Biochemist: What are the two sequences?

Structural biologist: The target is an SMI1/KNR4 family protein from an unclassified Streptomyces, possibly just one domain of it: MRELGAGELLDATGVVTLPEGGFWDWEVVHWTPAELRLRAGYDLTYHHELELILAGATLVRCPDMFHDPVFRAPSAAEGAAVAGWLGESPPLLIAFDADAGGAEPMPCLVAAEGIGGILLRGE

The starting design is a 65-residue minibinder: MELTREERHKKAKERWLAILQAGDNPISADDVVFRPLENKDGNPLFEFIRPKSEEQKERLKKAFS

Folding the sequences together gives this model.
């Protein structure tokens, strides 16, 4: 088990970068005032290999379960819209495109105060 | 048998409401503002915002109505 900080999880432009591994299955664990928690792994029916923790998440646009997220920078339009809705730019805005069925990936956003993670080594 | 668009959205909303209740200190459904969105195939993509004040909550409700 290894804790991951923002410096490990974000590149210089604020795009999420994951450790090496096949994190194909994703699901939302819970959303409380303290955090939005996601878990990921190759096959979540046995165990998960990564937890992603979005501290103080205030805006969540994503499916409850998804596959193969492709992390990207938010567009200027996405950033402006979120700042308008929240009344200020969030400290962190995470964007990704997720496979949750259908012909095209779903565009997803999470606005939060910070990001952390827990890397679990499976059997 | 395929679910209709309306059935898919209803089920997705129910799953998200359960997620809000899953933690030790859950977010009340009354404390979020919700906007139903969808992709090009009509599959649900919901957006939830947890406002920081009653003023922000009312502003968002008006913007999303």
């Amino acid at each position: 088990m290894r804790e991951l900080g923002a410096g490990e999880l974000l590149d210089a432009t604020g795009v999420v970068t994951l450790p090496e591994g096949g994190f194909w299955d994703w699901e939302v664990v819970h959303w409380t005032p303290a955090e939005l928690r996601l878990r990921a792994g190759y096959d979540l029916t046995y165990h998960h290999e990564l937890e992603l923790i979005l501290a103080g998440a205030t805006l969540v646009r994503c499916p409850d379960m998804f596959h193969d997220p492709v992390f990207r920078a938010p567009s200027a339009a996405e950033g402006a819209a979120v700042a308008g809705w929240l009344g200020e730019s969030p400290p962190l805005l995470i964007a990704f495109d997720a496979d949750a069925g259908g012909a095209e990936p779903m565009p997803c956003l999470v606005a939060a105060e910070g990001i952390g993670g827990i890397l679990l080594r499976g059997e | 048998m395929e679910l209709t668009r309306e059935e898919r959205h209803k089920k997705a909303k129910e799953r998200w409401l359960a997620i809000l209740q899953a933690g030790d200190n859950p977010i009340s459904a009354d404390d979020v503002v919700f906007r139903p969105l969808e992709n090009k195939d009509g599959n649900p993509l919901f957006e939830f915002i947890r406002p920081k004040s009653e003023e922000q909550k009312e502003r968002l409700k008006k913007a999303f109505s």

Biochemist: How do they fit together?

Structural biologist: The structures, like every gain, loss or neutral effect I describe, are computed rather than measured. The binder's second strand pairs with the target's backbone at Thr58 and Val60. Its first helix lies against the target's Val28, Trp31 and Asp64, its second helix covers the target's Trp85, and a loop reaches toward target residues 102 to 107. Each mutant is compared with the best so far, which I call the working design.

Biochemist: What does Phe64Glu do?

Structural biologist: Phe64, in the binder's second helix, rests against the target's Trp85. The swap is predicted to be harmful. Glutamate finds no steady partner, probably because a charged side chain is a poor substitute for one aromatic ring against another.

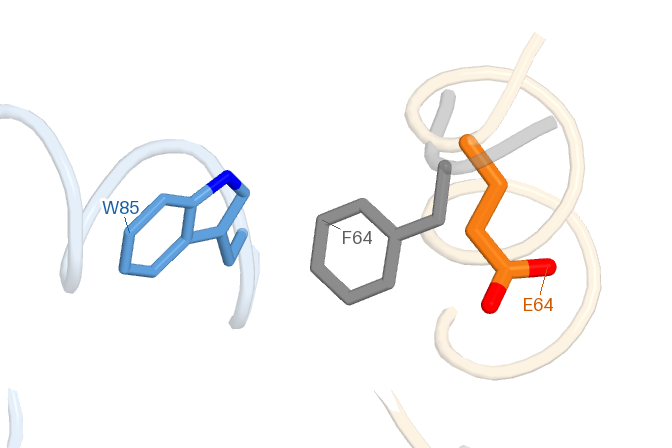
Phe64Glu beside the target's Trp85, with the old side chain gray, the new one orange and target residues blue. Throughout, dashed lines are the polar contacts of just the one model drawn; some don't hold up in repeat predictions, and the text doesn't count them.

Biochemist: And Leu37Ala together with Lys40Arg?

Structural biologist: Both are loop residues: Leu37 leans on the target's Arg61, and Lys40 forms a salt bridge with the target's Glu104. Predicted affinity falls sharply. Arginine keeps the bridge while alanine loses hold of Arg61, so I suspect the missing leucine, though the pair cannot settle that.

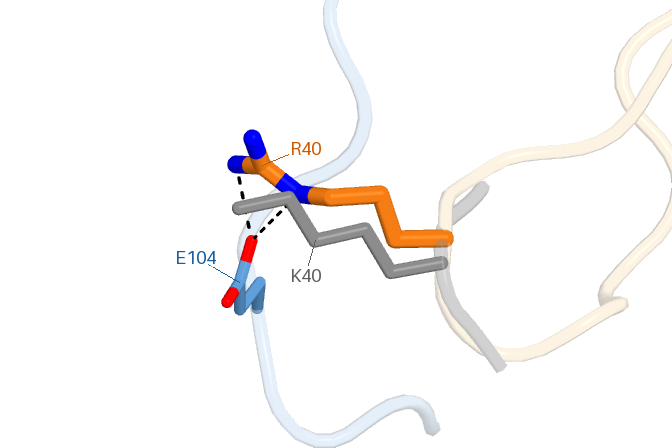
Lys40Arg with the target's Glu104.

Biochemist: What about Leu45Met?

Structural biologist: The binder's Leu45 nestles among the target's Arg61, Cys62, Met106 and Pro107. The swap is predicted to be harmless but no help, so leucine stays. Methionine trades Pro107 for the target's Pro63, and a nonpolar chain of similar size seems to fill the space equally well.

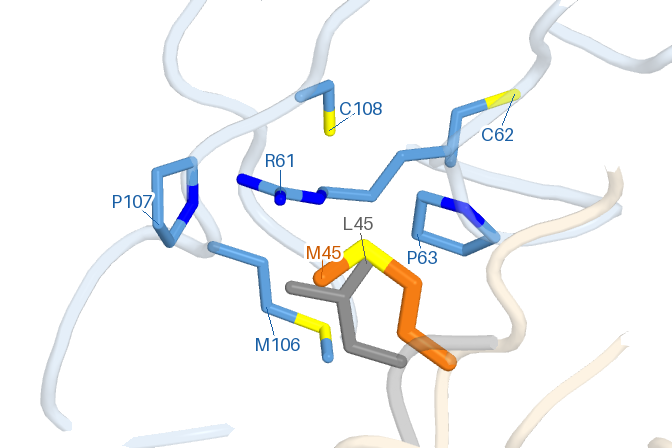
Leu45Met among the target's Arg61, Cys62, Pro63, Met106 and Pro107.

Biochemist: How does Arg35Val fare?

Structural biologist: Arg35, on the binder's first strand, touches the target's Trp85 but sits near the like charge of the target's Arg61. The mutant scores below the working design. Valine makes no lasting contact, and the binder's Leu37 and Asn39 lose theirs too. Arginine's reach may be worth more than any repulsion costs.

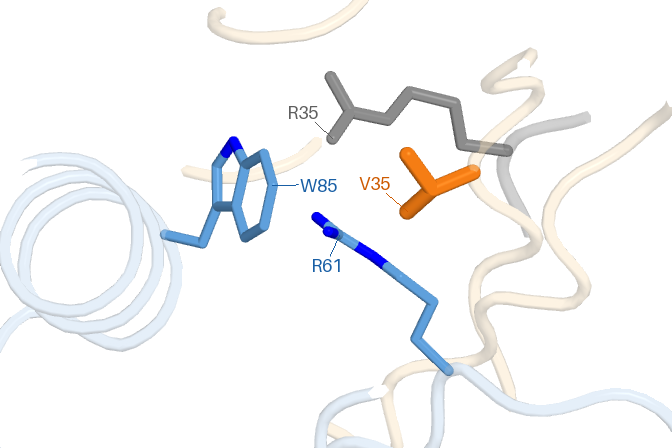
Arg35Val near the target's Arg61 and Trp85.

Biochemist: And with leucine there, Arg35Leu?

Structural biologist: This replaces the same arginine against the target's Trp85, and the predicted effect is strongly negative. The same contacts disappear, suggesting that neither nonpolar residue can stand in for arginine's long chain and flat, charged tip. The contacts don't explain why leucine does worse than valine.

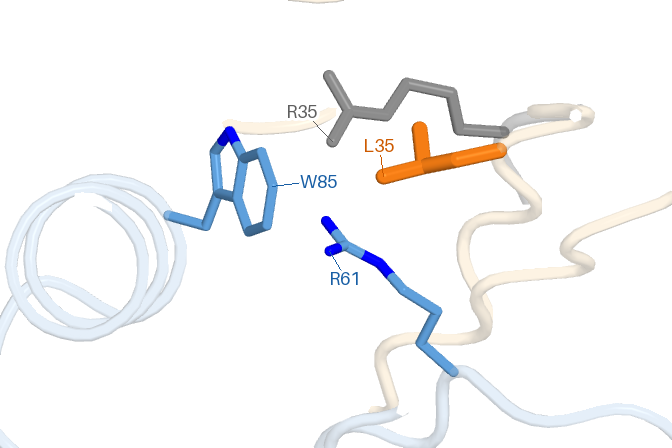
Arg35Leu near the target's Arg61 and Trp85.

Biochemist: What happens with Pro44Leu and Phe48His?

Structural biologist: The binder's Pro44 only grazes the target's Met106. Phe48, on the pairing strand, lies against the target's Trp31 and makes a backbone hydrogen bond with its Val60. This mutant is less likely to bind, by the model. Both positions keep their contacts, although the binder's Asn39 loses the target's Met106. A more polar ring may suit Trp31 less well, or the loop may need proline's rigidity.

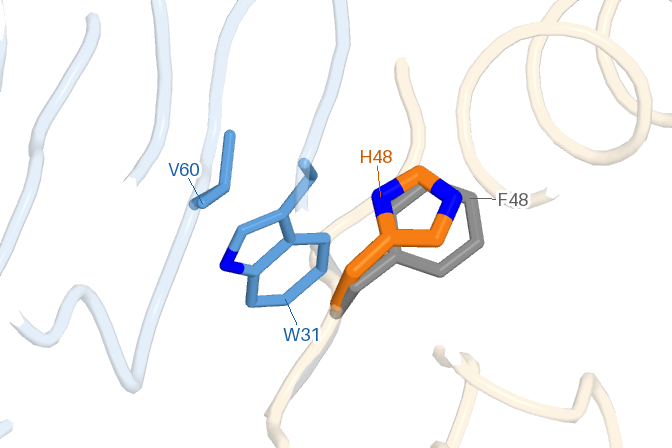
Phe48His with the target's Trp31 and Val60.

Biochemist: Where does Ile27Glu lead?

Structural biologist: Ile27, in the loop after the binder's first helix, touches the target's Trp31, Thr32 and Pro33. Predicted affinity is about level, and the swap is not kept. Glutamate has no steady contact, but the binder's Ser28 picks up Pro33 and its Arg50 picks up Thr32, which may compensate.

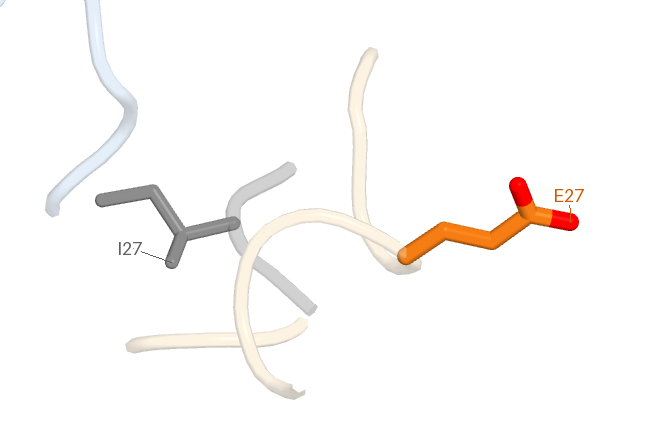
Ile27Glu, with the old binder laid onto the new pose and no target residue near enough to draw.

Biochemist: What about Gly23Asp with Phe48Ala?

Structural biologist: The binder's Gly23 brushes the target's His30 and Thr32, while Phe48 sits on the target's Trp31. Together the swaps are predicted to be harmful. Aspartate gains a hydrogen bond to His30, and alanine keeps the strand pairing and still touches Trp31, but the binder's Trp16 loses the target's Pro63 and Asp64. Removing the ring may loosen the packing, though either swap could be responsible.

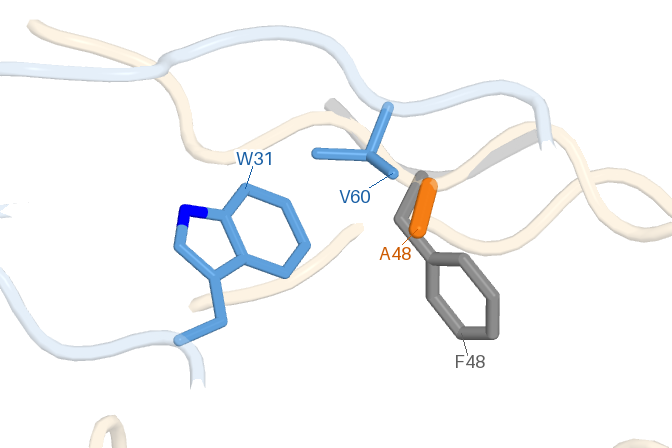
Phe48Ala with the target's Trp31 and Val60.

Biochemist: And Asp41Leu with Arg50His?

Structural biologist: The binder's Asp41 touches the target's Gly102 and hydrogen-bonds to the backbone of its Ala103. Arg50, on the pairing strand, bonds to the target's backbone at Pro33, Ala57 and Thr58. Predicted affinity falls. Both new residues still touch the target, but of those bonds only the strand pairing with Thr58 survives. Leucine's side chain cannot hydrogen-bond and histidine is shorter than arginine, so both may contribute.

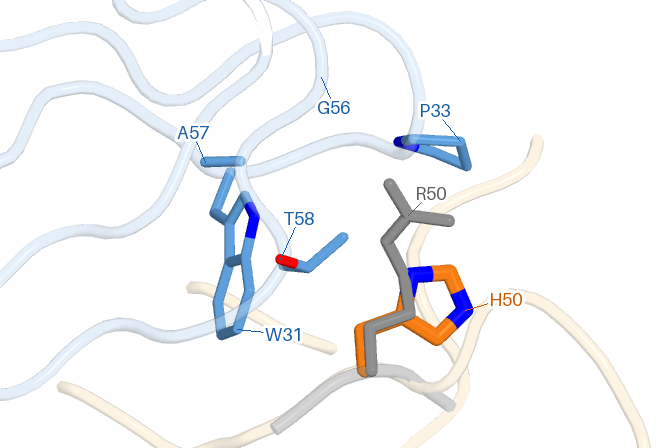
Arg50His near the target's Trp31, Pro33, Ala57 and Thr58.

Biochemist: How do Trp16Phe and Leu60Val do together?

Structural biologist: Trp16, in the binder's first helix, spans the target's Val28, Val60, Cys62, Pro63 and Asp64, and hydrogen-bonds to the Cys62 backbone. The binder's Leu60 rests on the target's Trp85. The pair scores below the working design. Phenylalanine reaches the target's Trp31 but keeps only Val60 and Asp64, without the hydrogen bond, and valine hardly meets Trp85. Each smaller side chain plausibly leaves a gap.

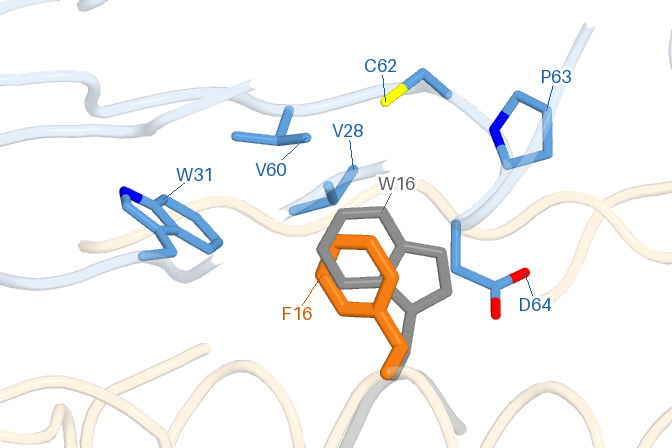
Trp16Phe among the target's Val28, Trp31, Val60, Cys62, Pro63 and Asp64.

Biochemist: What does Arg15Tyr change?

Structural biologist: Arg15, also in the binder's first helix, forms a salt bridge with the target's Asp64. The predicted effect is negative. Tyrosine still lies against Asp64 but has no charge to offer, so the lost bridge is the likely cause.

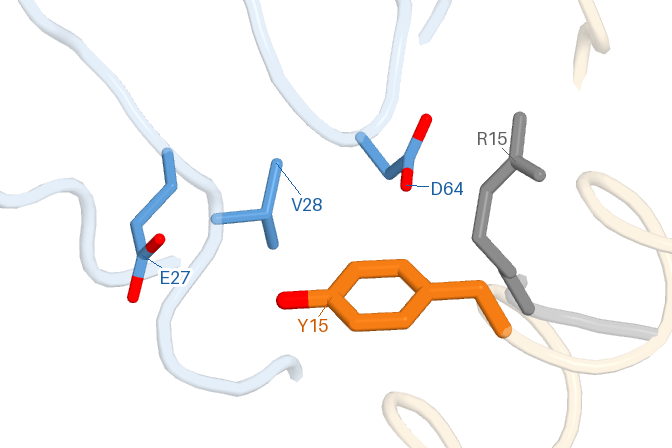
Arg15Tyr near the target's Glu27, Val28 and Asp64.

Biochemist: And Lys40Ala?

Structural biologist: That removes the lysine bridging to the target's Glu104. The swap is predicted to be neutral, and the working design stands. Alanine has no steady contact, so the bridge seems to add little, perhaps because water competes for charges on a flexible loop.

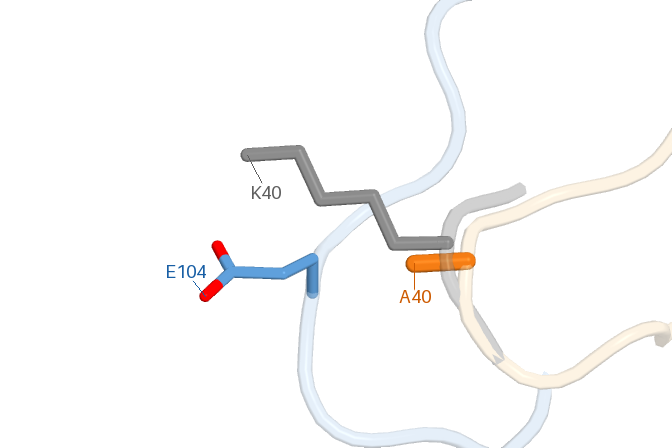
Lys40Ala with the target's Glu104.

Biochemist: What comes of Trp16Gly with Gly23Ser?

Structural biologist: The binder's Trp16 covers the patch around the target's Val60 and Cys62, whereas Gly23 scarcely meets the target's His30 and Thr32. By the model, the mutant is less likely to bind. Glycine touches nothing steadily, serine settles against His30, and the binder's Phe46 gains contacts with target residues 62 to 64. Those gains probably cannot replace a large ring, and glycine also tends to weaken helices, but neither swap is isolated.

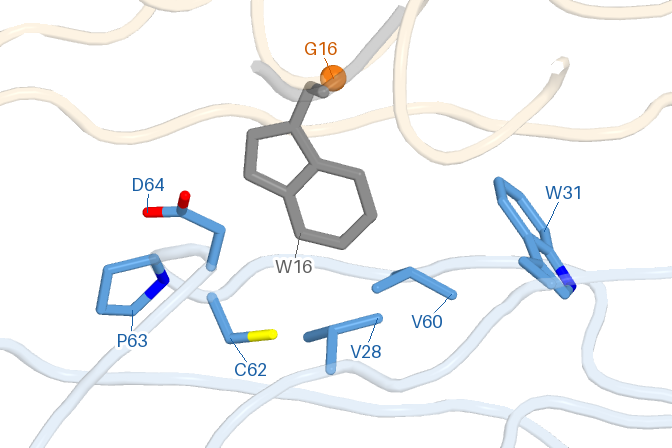
Trp16Gly near the target's Val28, Val60, Cys62, Pro63 and Asp64.

Biochemist: How about Pro44Phe and Ile49Thr?

Structural biologist: The binder's Pro44 skims the target's Met106, and Ile49, on the pairing strand, fits against the target's Leu59 and Trp85. Predicted affinity falls. Phenylalanine gets no better hold on Met106, and threonine keeps Leu59 but loses Trp85. A smaller, polar residue probably suits that greasy spot poorly, though losing the proline may also matter.

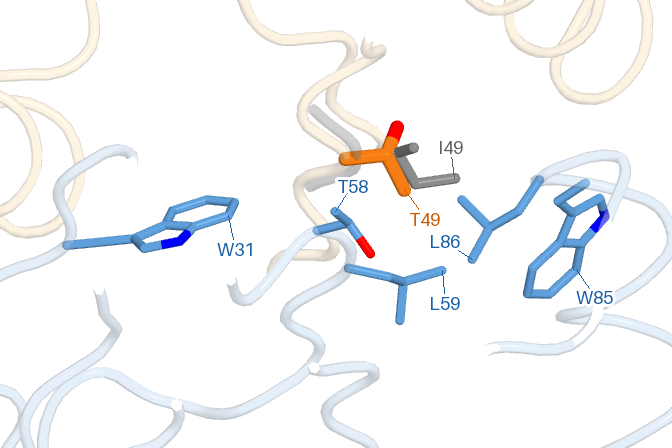
Ile49Thr near the target's Leu59 and Trp85.

Biochemist: What about Lys11Leu with Lys40Glu?

Structural biologist: Lys11, in the binder's first helix, has no steady target contact, and Lys40 pairs with the target's Glu104. The combination is predicted to be helpful and becomes the working design. Leucine makes no steady contact either, and glutamate puts a like charge near Glu104, so the contacts don't explain the gain. Helix stability or lower overall positive charge might, but neither swap can take the credit alone.

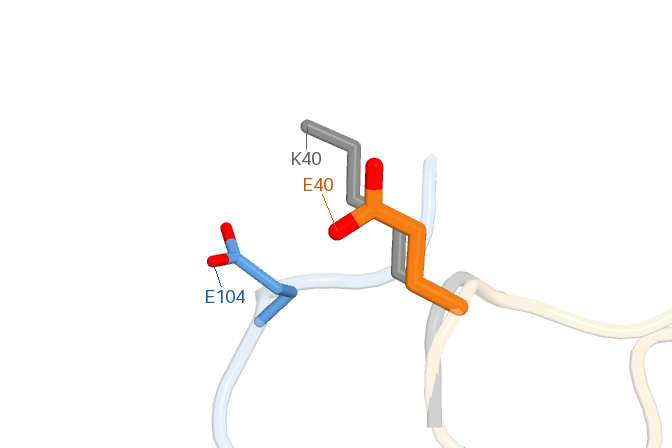
Lys40Glu with the target's Glu104.

Biochemist: On that background, what do Asp41Ile and Pro44Lys do?

Structural biologist: The binder's Asp41 hydrogen-bonds to the backbone of the target's Ala103, and Pro44 lightly touches the target's Met106. The mutant scores far below the working design. Its modelled placement is too uncertain to read contacts from. Losing a polar anchor and a rigid proline together may unsettle the loop.

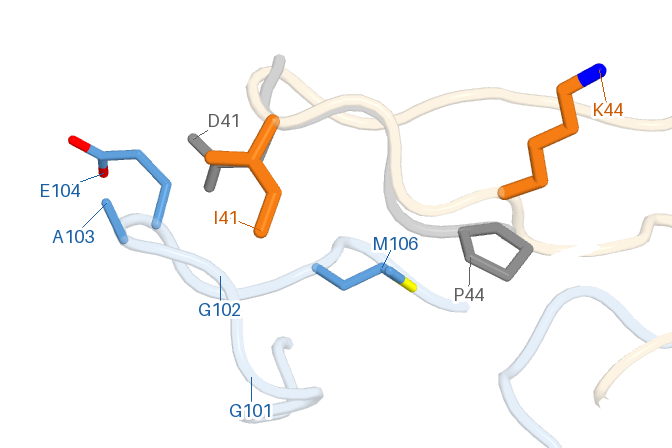
Asp41Ile and Pro44Lys near the target's Gly102, Ala103, Glu104 and Met106.

Biochemist: And Ala63Glu?

Structural biologist: Ala63, in the binder's second helix, has no steady contact with the target. Predicted affinity rises sharply, and the swap is kept. Glutamate forms a hydrogen bond with the target's Trp85, presumably through the ring NH. Unlike glutamate at binder position 64, it seems to add a polar contact without sacrificing the packing around that ring.

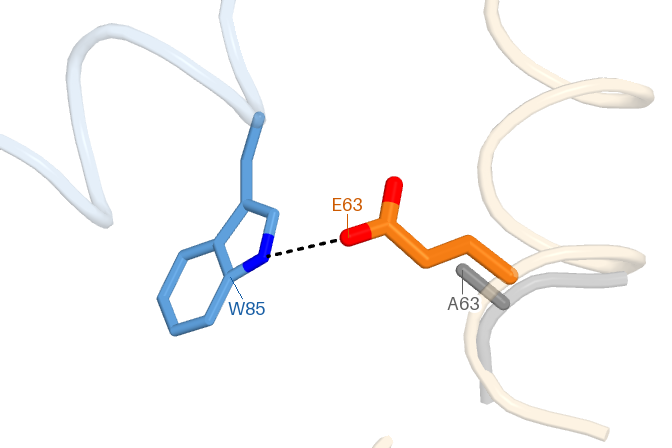
Ala63Glu with the target's Trp85.

Biochemist: Which design comes out best overall?

Structural biologist: The one carrying Lys11Leu, Lys40Glu and Ala63Glu, which scores far above the start and has a confidently predicted interface: MELTREERHKLAKERWLAILQAGDNPISADDVVFRPLENEDGNPLFEFIRPKSEEQKERLKKEFS

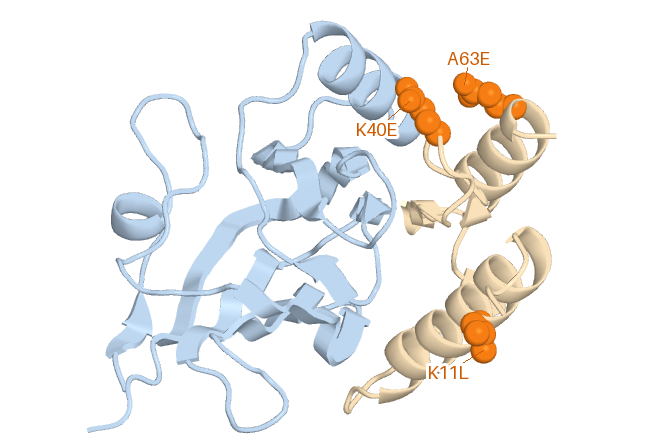
The final complex, with the target pale blue, the binder pale orange and side chains that differ from the start as orange spheres.

Biochemist: So what does this target want from a binder?

Structural biologist: The predictions favor surrounding the target's Trp85 with an aromatic ring at binder position 64, a long arginine at 35 and a hydrogen-bonding glutamate at 63. They also favor arginine at 15 opposite the target's Asp64. The strand pairing through binder positions 48 and 50 runs along the middle of the interface.

Paired swaps suggest, less firmly, keeping bulky nonpolar side chains at the binder's Trp16, Leu37, Phe48, Ile49 and Leu60, the backbone-binding Asp41 and Arg50, and the rigid Pro44. There is more freedom at binder positions 27, 40 and 45, and the bridge to the target's Glu104 looks dispensable. The models argue against shrinking the nonpolar contacts around the target's Trp85, putting a charge in place of the binder's Phe64, or trading its Arg15, Arg35 or Asp41 for hydrophobic side chains.